# Side-chain replacements in a minibinder against a Pseudonocardia TetR protein

The binder covered a mostly helical surface on the tetracycline repressor TetR C-terminal domain-containing protein of Pseudonocardia sp. MH-G8. There, leucines and aromatic rings lay among polar and charged side chains, beside a loop carrying proline and valine.

Target sequence: MGRRADRRDHRAVDQHGLVGVYRLQWRLYRRHPWLAELLSVTRPPLVPEAMAHSEWTLQALDELGLPPPERTRAALALPALVRGLALGAAGELRAERETRMRTAQWWSVVDAEVSSLLGSGRLPRLAEVEQAAVVDDVDGVFDHALTTYLDGLSQTHPSGV

Starting minibinder, 63 residues: MSKLVEELLEALESLSPEEIESVAEDALDDLRDEFADGENDEKFQRAAAKLFYIVLAYVAENR

A model of the two together, with the target as the first chain:
Amino acid sequence: MGRRADRRDHRAVDQHGLVGVYRLQWRLYRRHPWLAELLSVTRPPLVPEAMAHSEWTLQALDELGLPPPERTRAALALPALVRGLALGAAGELRAERETRMRTAQWWSVVDAEVSSLLGSGRLPRLAEVEQAAVVDDVDGVFDHALTTYLDGLSQTHPSGV
Amino acid sequence: MSKLVEELLEALESLSPEEIESVAEDALDDLRDEFADGENDEKFQRAAAKLFYIVLAYVAENR
């Protein structure tokens, strides 16, 4: 723990440090979908390395100016954000394989109903989402969520009134 | 199997920062192969967690 904090001596210790480390978590989960599922099917394992990462996260949030209760909320929210999106991506890949192997016709029927609803004009904002070509950009969704969340913490959690 | 993963993680802790990244990626592939054989228990979860967070520590230090 202390050895890790000491080894950050010349890097920018700021919001970019948090973004970089949590983007790495995302990349590891994306390259290893089994990892997100393995680490998230139970309570997070309490290994010393995970505790050191939590301490590092709390230190970075402290340096952003978050008071203790807000640090705790953010330190719980950040890994949940990464894992939740990673689990969603891994689960979708698994569902596509199982459905295509067993019920390819089922996917076709669901898609047709979705297309009919989107073409009805009753769901105009949802129709825009399908056409925006960002619905399959799971990496872009992750980056948007992470950076927006951290930007919000820096702007919306002042210690003063 | 669990013993093998634990020994691998201890070896990672003794390596230089540059060596950690390469060995960690190889070890993640090895863990994946072990998991794909259907063996999934608490020891593998702990080993995967250790490796995952060691790699995070490495990158936090060596951007």

The binder's third helix supplied most of the starting interface, with help from its second. Each round tested replacements in the running best, the top design up to that point. Nothing was measured in a lab: every structure and outcome was computed.

## Round 1: L28S/F52L

Against the target, the L28S/F52L variant was predicted to perform worse than the starting design, and it was dropped. Binder Leu28, in the second helix, had rested against target His32 and Trp34. Binder Phe52, in the third, had sat among target Gln25, Leu28, Tyr29, Leu35 and Leu39. The variant could not be placed reliably, so its contacts were unknown. Lost nonpolar surface was a plausible cause, but neither replacement could be singled out.

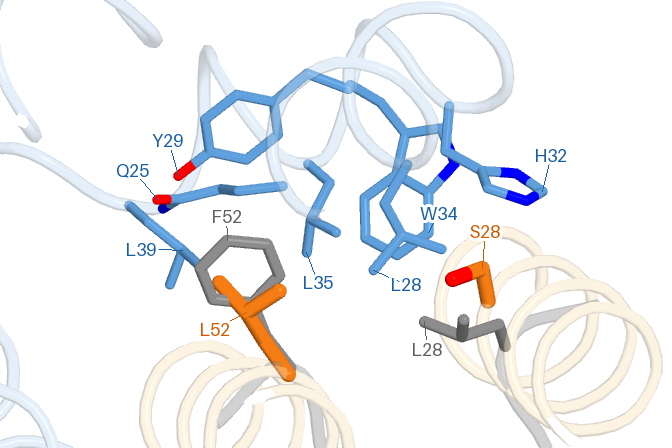
L28S/F52L near target Tyr29, His32, Trp34 and Leu35, with old side chains in gray, new ones in orange and target residues in blue. These views use one predicted model apiece and draw its polar contacts as dashes; the text counts only contacts that most of the models share.

## Round 2: R63Q

R63Q yielded a binder expected to grip the target more firmly, and it became the running best. At the binder's C-terminus, Arg63 had grazed target Arg11, Ala12, His16 and Gly17, whereas glutamine brushed Gly17 and Val21. Removing a positive charge near target Arg11 may have helped, although such faint contacts explained little.

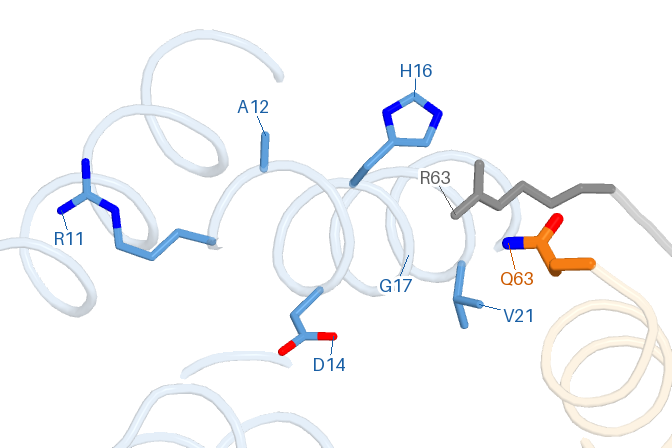
R63Q beside target Arg11, His16, Gly17 and Val21.

## Round 3: L56K

Introduced into the running best, L56K produced a large loss in predicted binding and was discarded. Binder Leu56, in the third helix, had nestled against target Val21, Leu24, Gln25 and His53. Lysine lost Val21 but formed hydrogen bonds to Gln25 and His53, while binder Arg46 picked up target Val47. The cost of fitting a long, charged side chain into this site probably outweighed the new bonds.

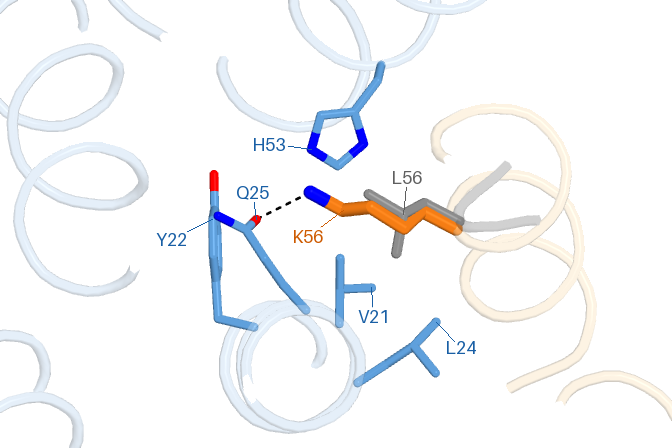
L56K among target Val21, Leu24, Gln25 and His53.

## Round 4: Q45A/K50E

The Q45A/K50E pair boosted modelled affinity, and both third-helix replacements were carried forward. Binder Ala45 kept glutamine's contacts with target Leu38 and Pro45 but gave up a hydrogen bond to the Leu38 backbone. Binder Glu50 still lay against target Val47, but lysine's salt bridge to target Glu49 gave way to two neighbouring negative charges.

Both changes looked unfavorable in isolation. However, binder Arg46 and Ala49 gained contact with target Val47, so a closer fit against the loop may have compensated. The two replacements' contributions could not be separated.

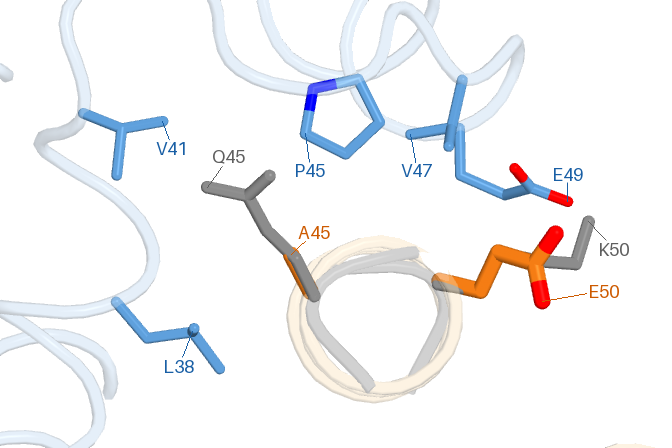
Q45A/K50E with target Leu38, Pro45, Val47 and Glu49.

## Round 5: V55A

The V55A variant was computed to perform on par with the running best and was not kept. Binder Val55, in the third helix, had only skimmed target Leu24 and Leu28, and alanine still skimmed Leu24, so there was apparently little packing to lose. Elsewhere, binder Glu25 met target His32, and binder Tyr53 lost the hydrogen bond to target Arg83 that it made in the running best.

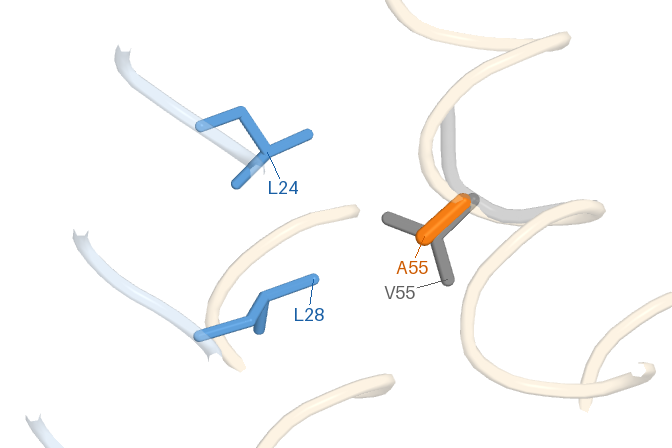
V55A opposite target Leu24 and Leu28.

## Round 6: A49V/F52L

A49V/F52L yielded a binder predicted to hold the target about as firmly, leaving the running best unchanged. Binder Ala49 had touched target Val47, whereas valine reached Pro44 and Pro45. Binder Leu52 only grazed the residues that had surrounded phenylalanine, while binder Leu28 gained contact with target Leu28 and the bond to target Arg83 disappeared. The ring at position 52 was thus dispensable here, though valine may have offset its removal. This cast suspicion on L28S in round 1 without isolating it.

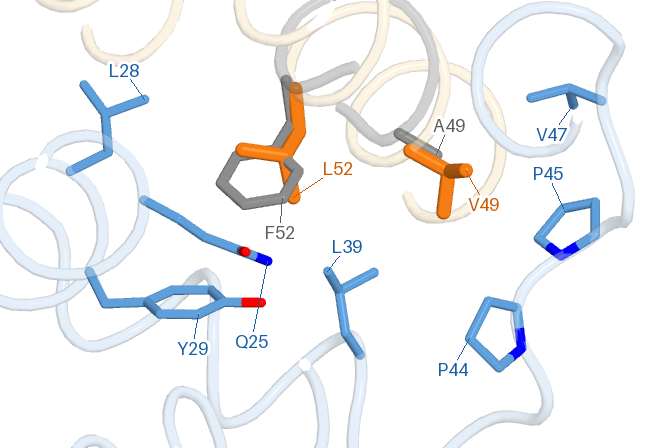
A49V/F52L with target Tyr29, Leu39, Pro44, Pro45 and Val47.

## Round 7: E13D/E25S

E13D/E25S produced no net change in computed binding and was set aside. Binder position 13, in the first helix, had no lasting target contact with either side chain. In the second helix, Glu25 had formed a salt bridge with target Arg31, while serine instead hydrogen-bonded to target His32 through both backbone and side chain. Binder Leu56 also lost target Val21. One polar attachment may simply have stood in for another.

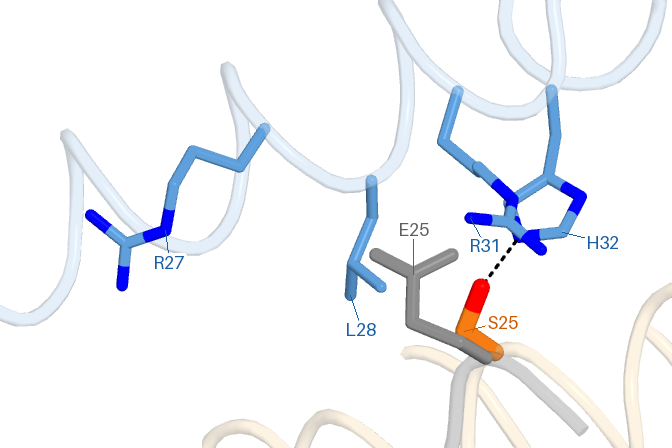
E25S near target Arg31 and His32.

## Round 8: L56A

The L56A replacement spared predicted affinity but was not retained. Alanine scarcely reached target Val21, Leu24, Gln25 and His53, all of which leucine had pressed against. Binder Val55 settled onto target Leu24, while binder Ala49 lost target Val47 and the bond to target Arg83 was absent. Set beside the lysine result, this suggested that leaving the site underfilled cost much less than giving it an unsuitable occupant.

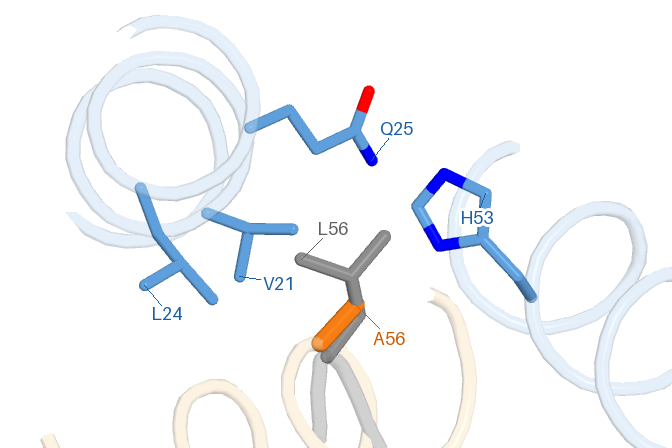
L56A facing target Val21, Leu24, Gln25 and His53.

## Round 9: Y53V

Against the target, the Y53V variant performed worse in the predictions, so tyrosine stayed. Binder Tyr53, in the third helix, had lain against target Glu49, Ala50 and His53 and hydrogen-bonded to Arg83. Valine touched only target Pro45 and Ala50.

Nearby contacts shifted too. Binder Arg46 and Ala49 left target Val47, and binder Ala49, Ala57 and Ala60 picked up target Pro45, Glu49 and Trp56, respectively. A short, branched side chain probably could not seat the helix as the broad ring had.

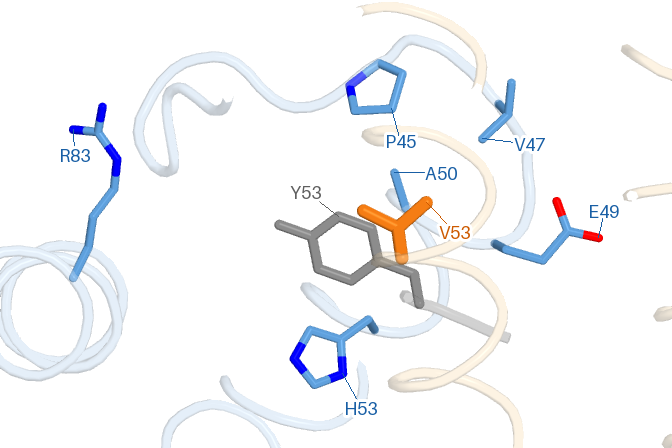
Y53V with target Pro45, Glu49, Ala50, His53 and Arg83.

## Round 10: E13D

E13D alone gave a binder expected to grip just as firmly as the running best, and it was not adopted. Neither acid at this first-helix position engaged the target consistently, so shortening the side chain while keeping its charge presumably disturbed little.

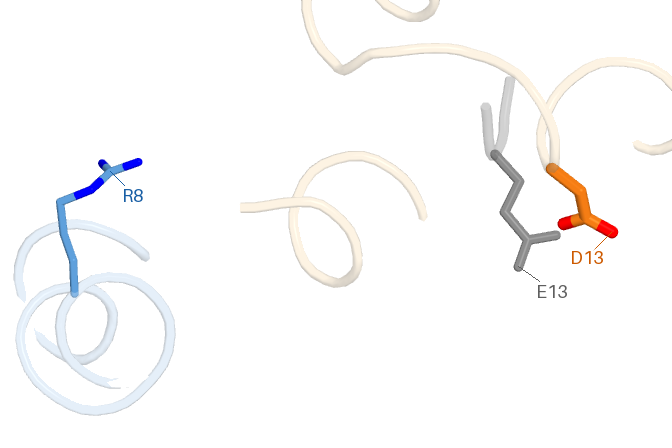
E13D shown with target Arg8.

## Round 11: L12I/Y53F

Introduced into the running best, L12I/Y53F left modelled binding about the same and went no further. Neither residue at binder position 12 made a persistent target contact. Binder Phe53 preserved the ring's packing against target Glu49, Ala50 and His53 but lacked the hydroxyl that had bonded to Arg83. Binder Leu56 also lost target Val21. Together with Y53V, this implied that the ring mattered more than the hydrogen bond.

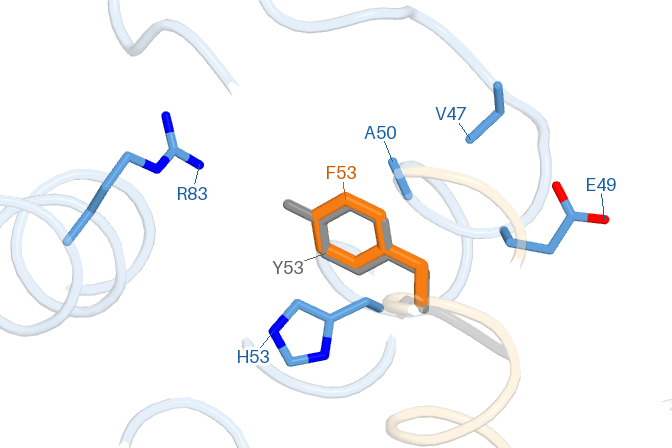
Y53F beside target Glu49, Ala50, His53 and Arg83.

## Round 12: E50F

The E50F replacement compromised predicted affinity and was rejected. Binder Glu50 had leaned on target Val47, close to the like charge of Glu49. Phenylalanine removed that charge pairing and lay against Glu49 instead of Val47, and the bond to target Arg83 was lost. A bulky nonpolar ring may have suited this acidic neighbourhood poorly. The missing bond was an unlikely sole cause, since neutral variants had lost it too.

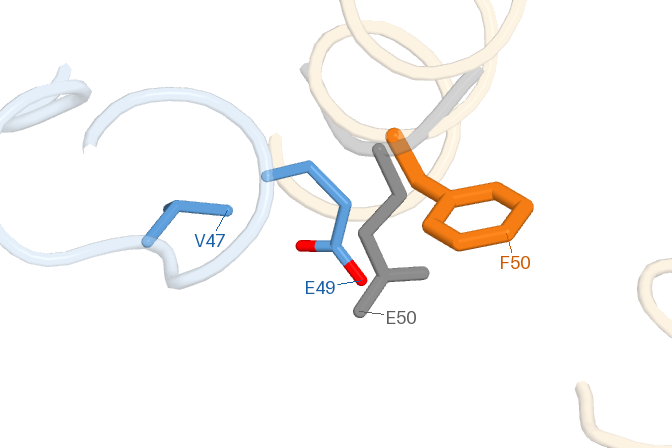
E50F next to target Val47 and Glu49.

## Round 13: A49L/L56Y

The A49L/L56Y variant was predicted to perform far worse than the running best and was abandoned. Binder Ala49 had contacted target Val47, and binder Leu56 had fitted among target Val21, Leu24, Gln25 and His53. No dependable arrangement of the new complex emerged. Enlarging two side chains on the contact face of the third helix may have crowded the interface, but either could have been responsible.

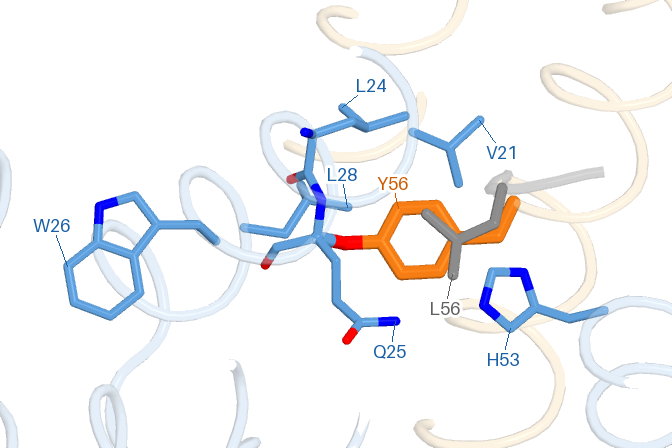
L56Y with target Val21, Leu24, Gln25 and His53.

## Round 14: A45Y/E61Q

A45Y/E61Q yielded a binder computed to grip about as firmly, and the running best stood. Binder Tyr45 kept alanine's contacts with target Leu38 and Pro45 and added Leu39, Val41 and Pro44. Near the end of the third helix, Gln61 lost glutamate's glancing contact with target Arg8. Binder Glu50 also slipped off target Val47. The wider footprint brought no net predicted benefit, perhaps because these losses offset it.

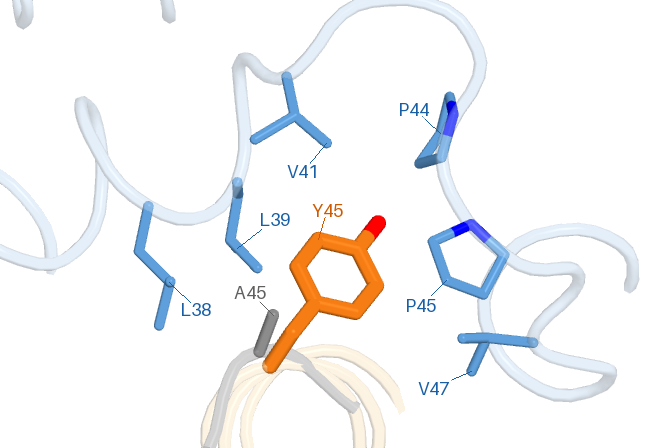
A45Y near target Leu38, Leu39, Val41, Pro44 and Pro45.

## Round 15: A45F/F52Y

A45F/F52Y produced no net change in expected binding and was not carried forward. Binder Phe45 added target Leu39 to alanine's contacts. Binder Tyr52 retained phenylalanine's packing and hydrogen-bonded to target Gln25 and Tyr29, while binder Arg46 bonded to the backbone of target Leu46. Polar groups must shed water to pair up, which may explain why the extra bonds gave no advantage.

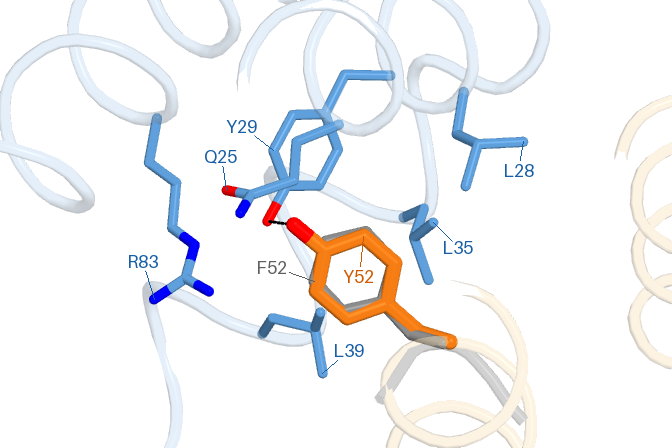
F52Y among target Gln25, Leu28, Tyr29, Leu35 and Leu39.

## Round 16: L56N/A57N

The L56N/A57N pair boosted predicted affinity and entered the running best. Binder Asn56 gave up leucine's packing against target Val21 and Leu24, stayed against Gln25 and His53, and hydrogen-bonded to Gln25. Binder Ala57 had made no regular contact, but Asn57 rested on target His53 and bonded to the backbone of Glu49 and His53. Compact, neutral amides seemed to match these polar partners, although neither replacement was tested alone.

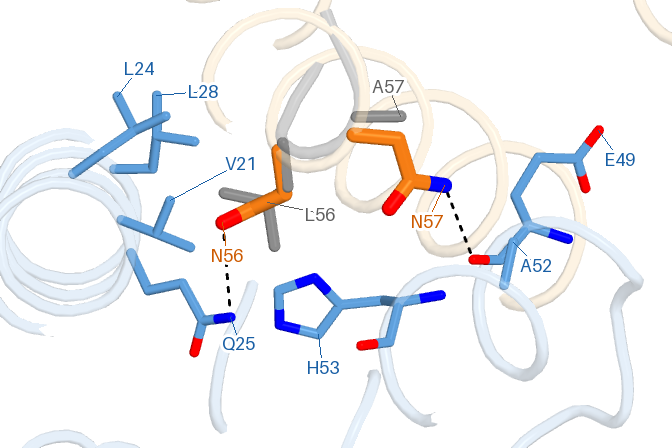
L56N/A57N with target Gln25, Glu49 and His53.

## The final design: Q45A/K50E/L56N/A57N/R63Q

The best design overall combined the replacements from rounds 2, 4 and 16. It was predicted to bind far better than the start, and its interface was modelled with confidence.

Final sequence: MSKLVEELLEALESLSPEEIESVAEDALDDLRDEFADGENDEKFARAAAELFYIVNNYVAENQ

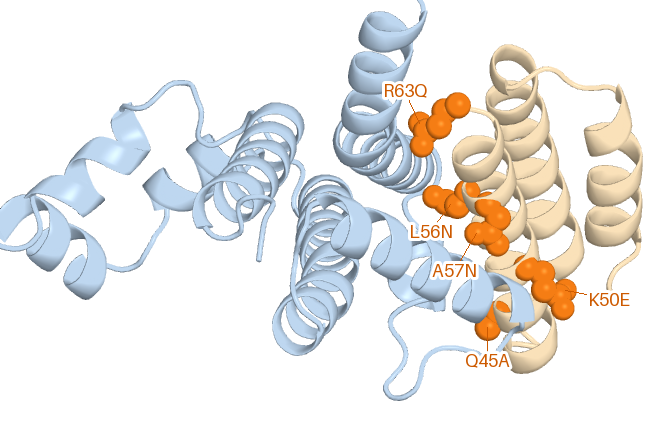
The whole final complex, with the target in pale blue, the binder in pale orange and side chains that differ from the start as orange spheres.

## What the predictions favored

The binder's third helix carried the interface. Position 53 favored an aromatic ring against target Glu49, Ala50 and His53, with the hydroxyl apparently optional. Binder Phe52 filled the leucine-rich patch around target Tyr29, although leucine and tyrosine were tolerated in paired replacements. On the second helix, Leu28 and Arg32 covered target Trp34, while Glu21 and Asp29 formed salt bridges with target Arg27 and Arg31.

The predictions also favored asparagines together at binder positions 56 and 57, Ala45 together with Glu50 beside the target loop, and glutamine over arginine at 63. They argued against lysine at 56, valine at 53, phenylalanine at 50, and the pairs L28S/F52L and A49L/L56Y. Aromatic bulk at 45, tried only in pairs, added contacts without a predicted gain. Overall, the favored binder kept its central rings and presented compact, uncharged side chains around target Gln25 and His53.